Researcher: The target is an anti-sigma factor antagonist from Alphaproteobacteria, possibly just one domain: MGIQAVQHAVSERQGVTIVALQGDIDLECSIEARRLLLGAVEGSDRIVVDLSGVTLLDSSGVASLLEAFQAARRDGKPFVLAAVGDQAYRVLRLARLDSVFDMAGTVEAGIRQARQA

The starting design is a 73-residue minibinder: MSKKEKKKIFQELLESLKKILEKFIDDSPEVREFRKEFHKLKEKFEKNEFDEKDIKYLQKLIQKAVKLFLEEN

In silico complex, binder last:
Amino acid sequence: MGIQAVQHAVSERQGVTIVALQGDIDLECSIEARRLLLGAVEGSDRIVVDLSGVTLLDSSGVASLLEAFQAARRDGKPFVLAAVGDQAYRVLRLARLDSVFDMAGTVEAGIRQARQA
Amino acid sequence: MSKKEKKKIFQELLESLKKILEKFIDDSPEVREFRKEFHKLKEKFEKNEFDEKDIKYLQKLIQKAVKLFLEEN
């Protein structure tokens, strides 16, 4: 048993760091996803998390996103979830976290939102 | 909503609350109260003695725990 790597890409556009995650963000991947997201928050002024490639988000993944959001909020840094798929959105909405996170329908909208904050 | 669907939802919400509570560094009286409520609801789930009121209560607990988590840091 071990911690599994999360498929991801990090890029920067217009002063916004985009962290794209792919696949299942479950218990085994959530520790690395947490590290990646916290590192991006620490190293960046504005963060967009591209969830378009996420096929499954469970409670561990949600908790990792929430921790990164808290870190960004503490430092006054915009942190936007972009392109959240149907499964992930249902998980967030079920727990009433869709009103907690800043969300955008597309990565482009997320970048605009993060720049305006 | 079917009983099977309600059970799945309750289980998912319990897991969400569990994971949120694991992120607290300090074990304040408020966090300890959330943990006690979590265990009471988990027991109801295991005994299959929950209803829609328990689901709504669990959703409220999650919202309160998230609010506390965001405000304590």

Where do they meet?

Modeller: The binder's first and third helices lie against a mostly helical site. It includes the target's nonpolar Leu66, Leu94, Ala95, Leu97 and Val100, along with polar Ser59, Glu67 and Gln70 and a loop residue, Arg96. All structures and effects on binding here are a prediction model's estimates, not measurements.

Researcher: What does Phe69→His do in the binder's third helix?

Modeller: Computed binding goes down. The phenylalanine rests against the target's Leu66, Glu67 and Gln70, while the histidine version cannot be placed reliably. A smaller, more polar ring probably covers that surface less well.

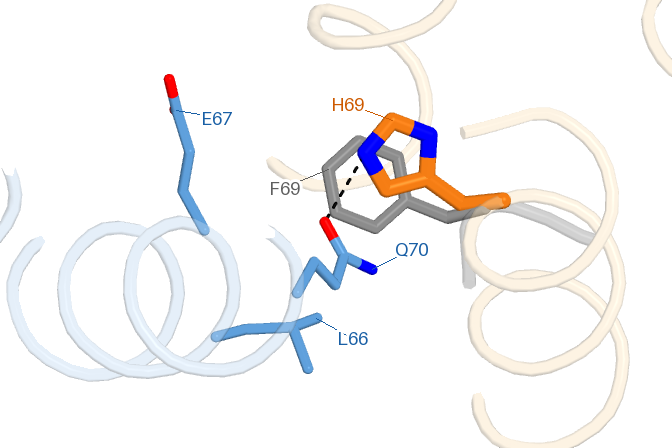
Phe69→His beside the target's Leu66, Glu67 and Gln70, with the old side chain gray, the new one orange and target residues blue. Each close-up shows one of several predicted models, with close polar atoms joined by dashes; a bond that most other predictions lack is treated as absent in the text.

Researcher: And Lys23→Leu, in the first helix?

Modeller: This candidate is predicted to bind more tightly and becomes the current lead. Lysine touches the target's Ala63 and forms a salt bridge with Glu67, but also sits near the target's like-charged Arg34. Leucine gives up the bridge and still lies against Glu67. Less repulsion and a more nonpolar surface may outweigh the loss.

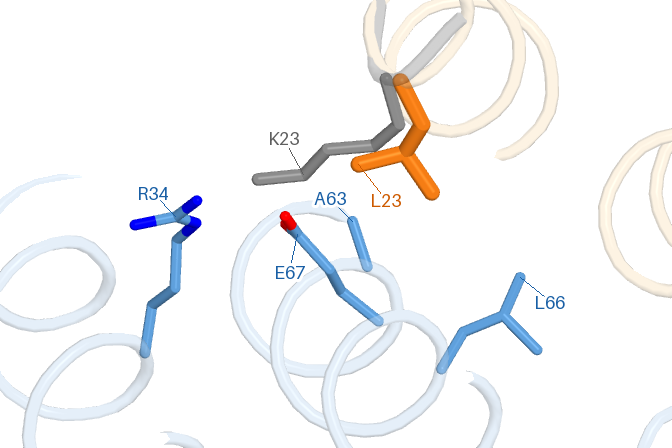
Lys23→Leu with the target's Arg34, Ala63, Leu66 and Glu67.

Researcher: What about Leu13→Tyr in the same helix?

Modeller: It is strongly disfavored by the calculation. Leucine nestles against the target's Leu94 and Ala95, and with tyrosine no dependable arrangement emerges. The rigid ring may be too large for that spot.

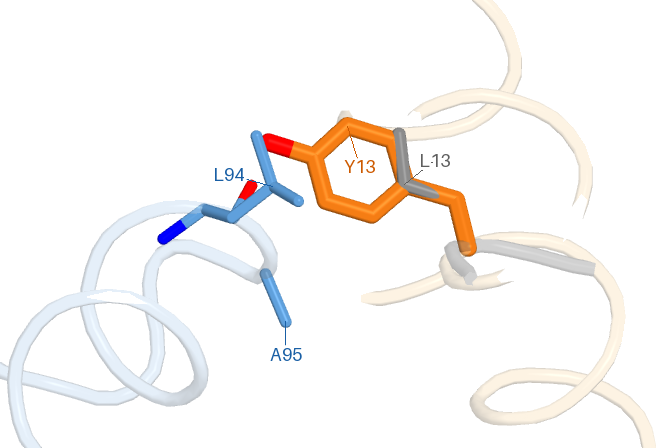
Leu13→Tyr laid onto the earlier design's pose, near the target's Leu94 and Ala95.

Researcher: One turn earlier, Ile9→Tyr?

Modeller: That is expected to be a much weaker binder. Isoleucine makes a hydrophobic contact with the target's Leu94, whereas the tyrosine version has no clear placement. A compact aliphatic group seems the better partner here.

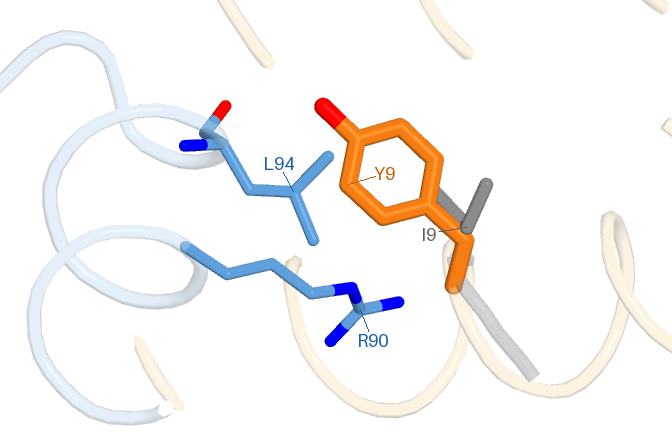
Ile9→Tyr laid onto the earlier design's pose, near the target's Arg90 and Leu94.

Researcher: How does Gln63→Trp fare in the third helix?

Modeller: It is predicted to destabilize the complex severely. The flexible, polar glutamine lies along the target's Arg96. Tryptophan leaves the docking uncertain, perhaps because its bulk crowds that loop.

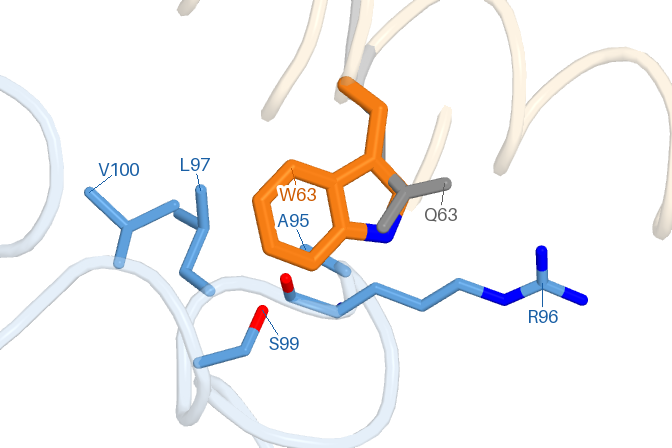
Gln63→Trp overlaid on the earlier design's pose, with the target's Ala95, Arg96, Leu97, Ser99 and Val100.

Researcher: Back at binder position 23, what about Leu23→Gln?

Modeller: Computed binding drops sharply. Leucine lies against the target's Glu67, and the glutamine candidate has no trustworthy pose. Glutamine is uncharged too, so leucine's advantage over lysine probably involves its nonpolar character as well as the removal of charge.

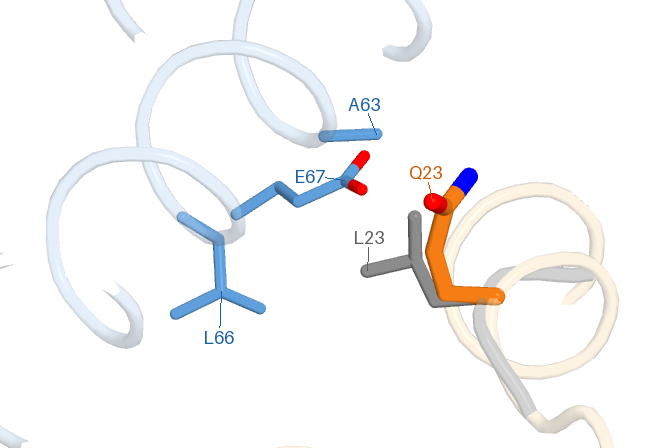
Leu23→Gln overlaid on the earlier design's pose, with the target's Ala63, Leu66 and Glu67.

Researcher: And Ile62→His, in the third helix?

Modeller: It is predicted to bind far more weakly. Isoleucine only grazes the target's Ala95, yet with histidine the model cannot settle on a complex. So light a contact explains little, though a polar ring may suit these nonpolar surroundings poorly.

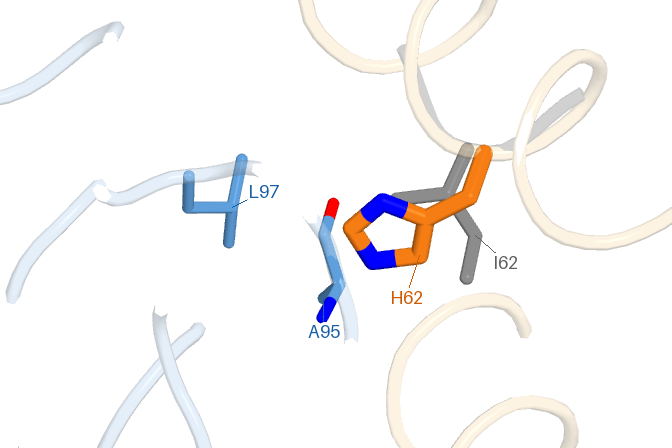
Ile62→His laid onto the earlier design's pose, near the target's Ala95 and Leu97.

Researcher: What happens with Glu12→Ile in the first helix?

Modeller: Computed binding rises sharply, and this becomes the current lead, keeping Leu23. Glutamate forms a salt bridge with the target's Arg90, while isoleucine merely brushes the target's Leu94. The contacts alone don't account for so large a gain. Isoleucine may extend the hydrophobic face formed by the binder's Ile9 and Leu13.

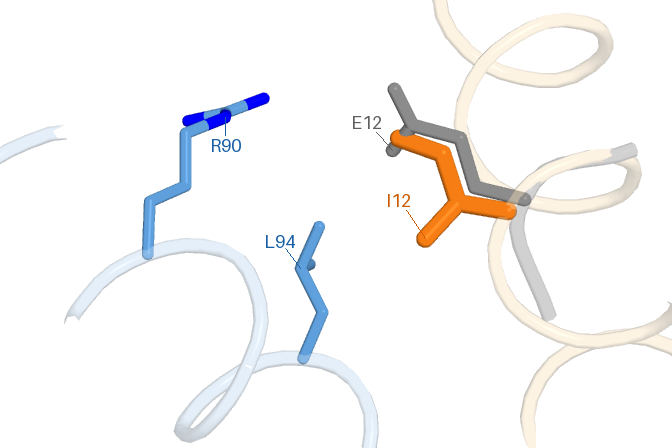
Glu12→Ile with the target's Arg90 and Leu94.

Researcher: Near the end of the third helix, Leu70→Gly?

Modeller: The calculation heavily disfavors it. Leucine sits against the target's Phe69 and Gln70, with backbone hydrogen bonds to the target's Gln70 and Arg73. The glycine candidate lacks a reliable placement. Removing the side chain presumably strips away that packing, and glycine also tends to loosen helices.

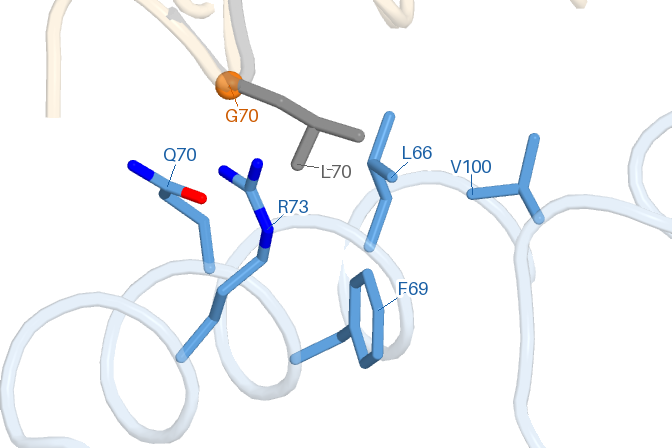
Leu70→Gly overlaid on the earlier design's pose, with the target's Leu66, Phe69, Gln70, Arg73 and Val100.

Researcher: And Leu70→Phe?

Modeller: Computed binding is about the same, so Leu70 stays. The ring keeps leucine's neighbours and also reaches the target's Leu66, Arg73 and Val100. However, the backbone bond to Arg73 goes, the binder's Leu23 loses the target's Leu66, and the binder's Val66 loses the target's Leu97. Gains and losses may cancel.

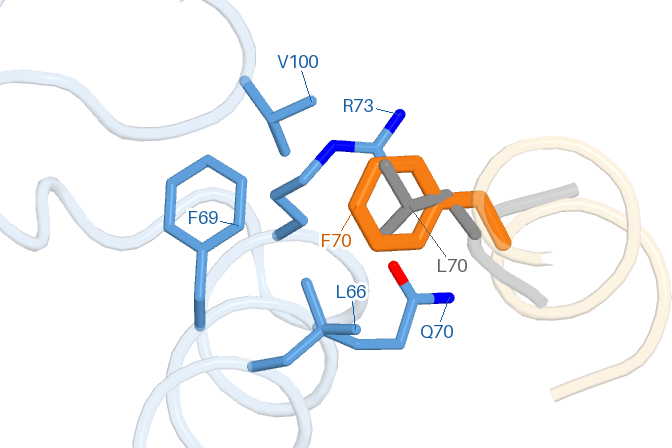
Leu70→Phe with the target's Leu66, Phe69, Gln70, Arg73 and Val100.

Researcher: What about Asn73→His, the binder's C-terminal residue?

Modeller: The calculation has no real preference, and the current lead stands. A backbone hydrogen bond shifts from the target's Gln70 to its Arg74, and the binder's Ile12 sits more firmly against the target's Leu94. With the bond involving backbone, the side chain at this loose end may matter little.

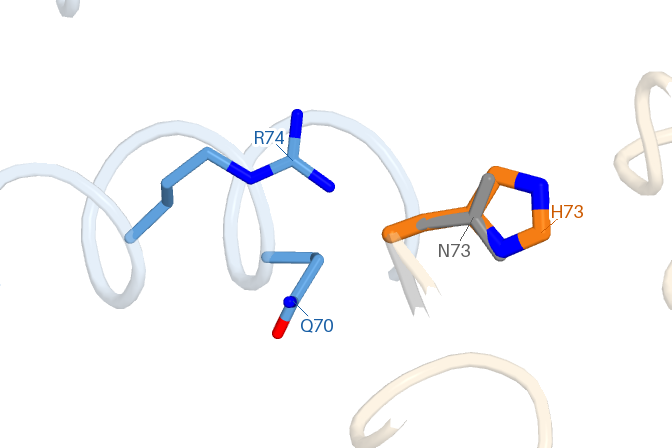
Asn73→His with the target's Gln70 and Arg74.

Researcher: How about Phe69→Tyr on the binder?

Modeller: It is predicted to bind about as tightly, so Phe69 remains. Tyrosine keeps contact with the target's Leu66 and Gln70 but loses Glu67. Taken with histidine, this suggests that the six-membered aromatic ring matters and an added hydroxyl is tolerated.

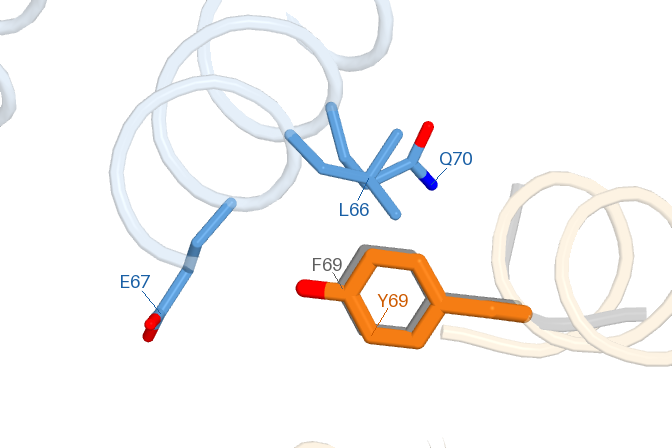
Phe69→Tyr with the target's Leu66, Glu67 and Gln70.

Researcher: In the first helix, Ile20→Met?

Modeller: This is expected to be a far weaker binder. Both residues touch the target's Leu66, though the binder's Leu23 loses its own contact with it. That hardly explains the size of the drop. Isoleucine's compact, branched shape may support the surrounding packing better than a flexible chain does.

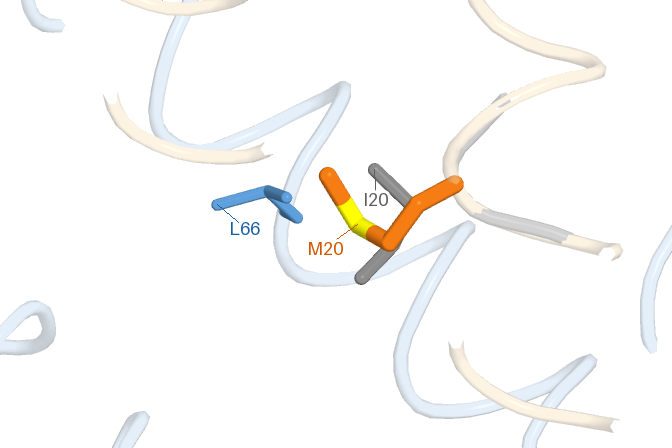
Ile20→Met beside the target's Leu66.

Researcher: What does Val66→Tyr do in the third helix?

Modeller: Computed binding falls steeply. Valine sits among the target's Leu66, Leu97 and Val100, and with tyrosine no convincing complex forms. That hydrophobic hollow probably has too little room for a ring.

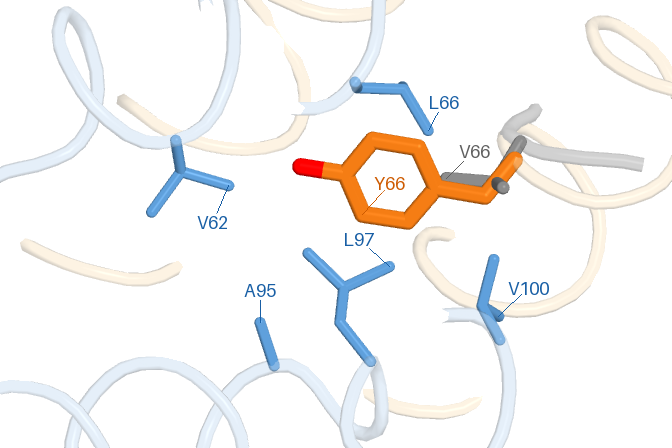
Val66→Tyr laid onto the earlier design's pose, among the target's Val62, Leu66, Ala95, Leu97 and Val100.

Researcher: And Ile20→Phe?

Modeller: It is predicted to destabilize the complex greatly. Where isoleucine touches the target's Leu66, the ring also reaches its Val62, Ala63 and Leu97. Meanwhile the binder's Leu13 loses the target's Ala95, and the binder's Lys19 loses the target's Ser60. As with methionine, a different shape seems to unsettle neighbouring contacts.

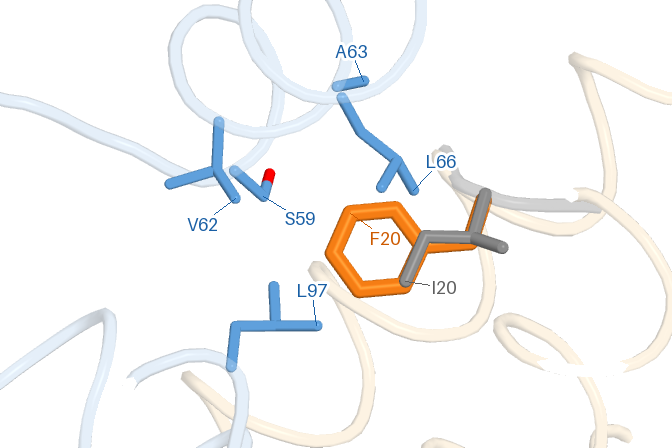
Ile20→Phe with the target's Ser59, Val62, Ala63, Leu66 and Leu97.

Researcher: What about Val66→Ile?

Modeller: This candidate is predicted to bind much more weakly. Isoleucine keeps the target's Leu66 and Leu97 but loses Val100, and the binder's Leu13 comes away from the target's Ala95. Even one extra carbon appears to overfill the hollow and shift the binder.

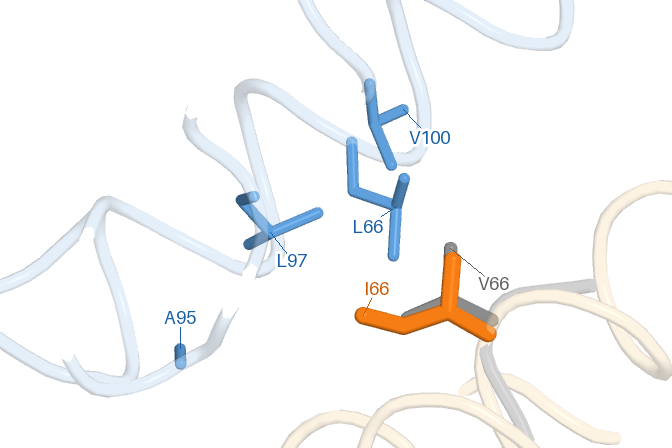
Val66→Ile among the target's Leu66, Ala95, Leu97 and Val100.

Researcher: And Ser16→Ile, in the first helix?

Modeller: It is favored by the calculation and becomes the current lead. Serine scarcely reaches the target's Ser59, while isoleucine contacts both that residue and the target's Ala95, plausibly filling a gap with nonpolar surface. Elsewhere, the binder's Phe69 gains a backbone hydrogen bond to the target's Gln70. The binder's Leu70 loses its backbone bonds to the target's Gln70 and Arg73, and the binder's Leu23 loses the target's Leu66.

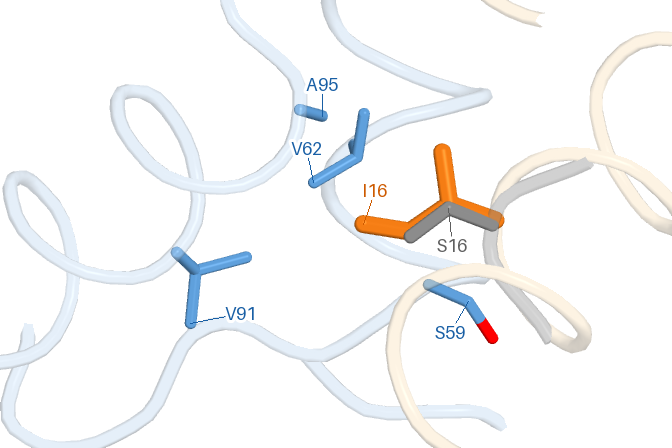
Ser16→Ile with the target's Ser59, Val62, Val91 and Ala95.

Researcher: Which design comes out best overall?

Modeller: The one carrying Lys23→Leu, Glu12→Ile and Ser16→Ile. It is predicted to bind far more tightly than the start, with a confidently modelled interface: MSKKEKKKIFQILLEILKKILELFIDDSPEVREFRKEFHKLKEKFEKNEFDEKDIKYLQKLIQKAVKLFLEEN

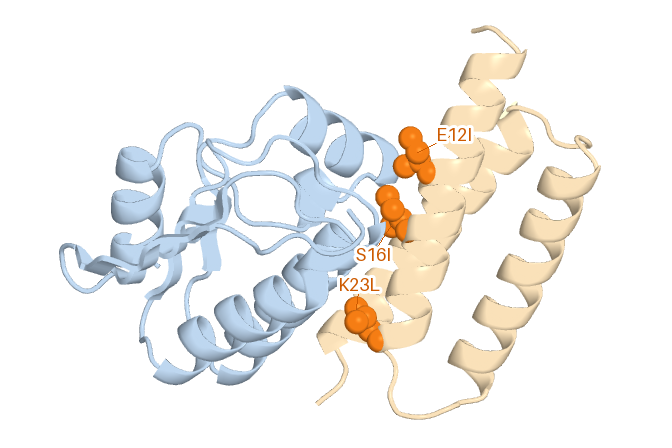
The final complex, with the target pale blue, the binder pale orange and the side chains that differ from the start as orange spheres.

Researcher: So what does this target want from a binder?

Modeller: The predictions favor an aliphatic face on the binder's first helix. Ile9, Ile12, Leu13 and Ile16 line the region around the target's Leu94 and Ala95, Ile20 meets the target's Leu66, and Leu23 lies against the target's Ala63 and Glu67.

On the binder's third helix, they favor Ile62 beside the target's Ala95 and a small Val66 among the target's Leu66, Leu97 and Val100. Binder position 69 suits phenylalanine or tyrosine, and position 70 leucine or phenylalanine, both against the target's Gln70. The binder's Gln59 and Gln63 supply modelled hydrogen bonds around the target's Arg96.

The calculation disfavors bulky rings at binder positions 9, 13, 20, 63 and 66, histidine at 62 or 69, glutamine at 23 and glycine at 70. Even methionine at 20 or isoleucine at 66 is costly. Close nonpolar fit appears to count for more here than keeping salt bridges or simply adding contacts.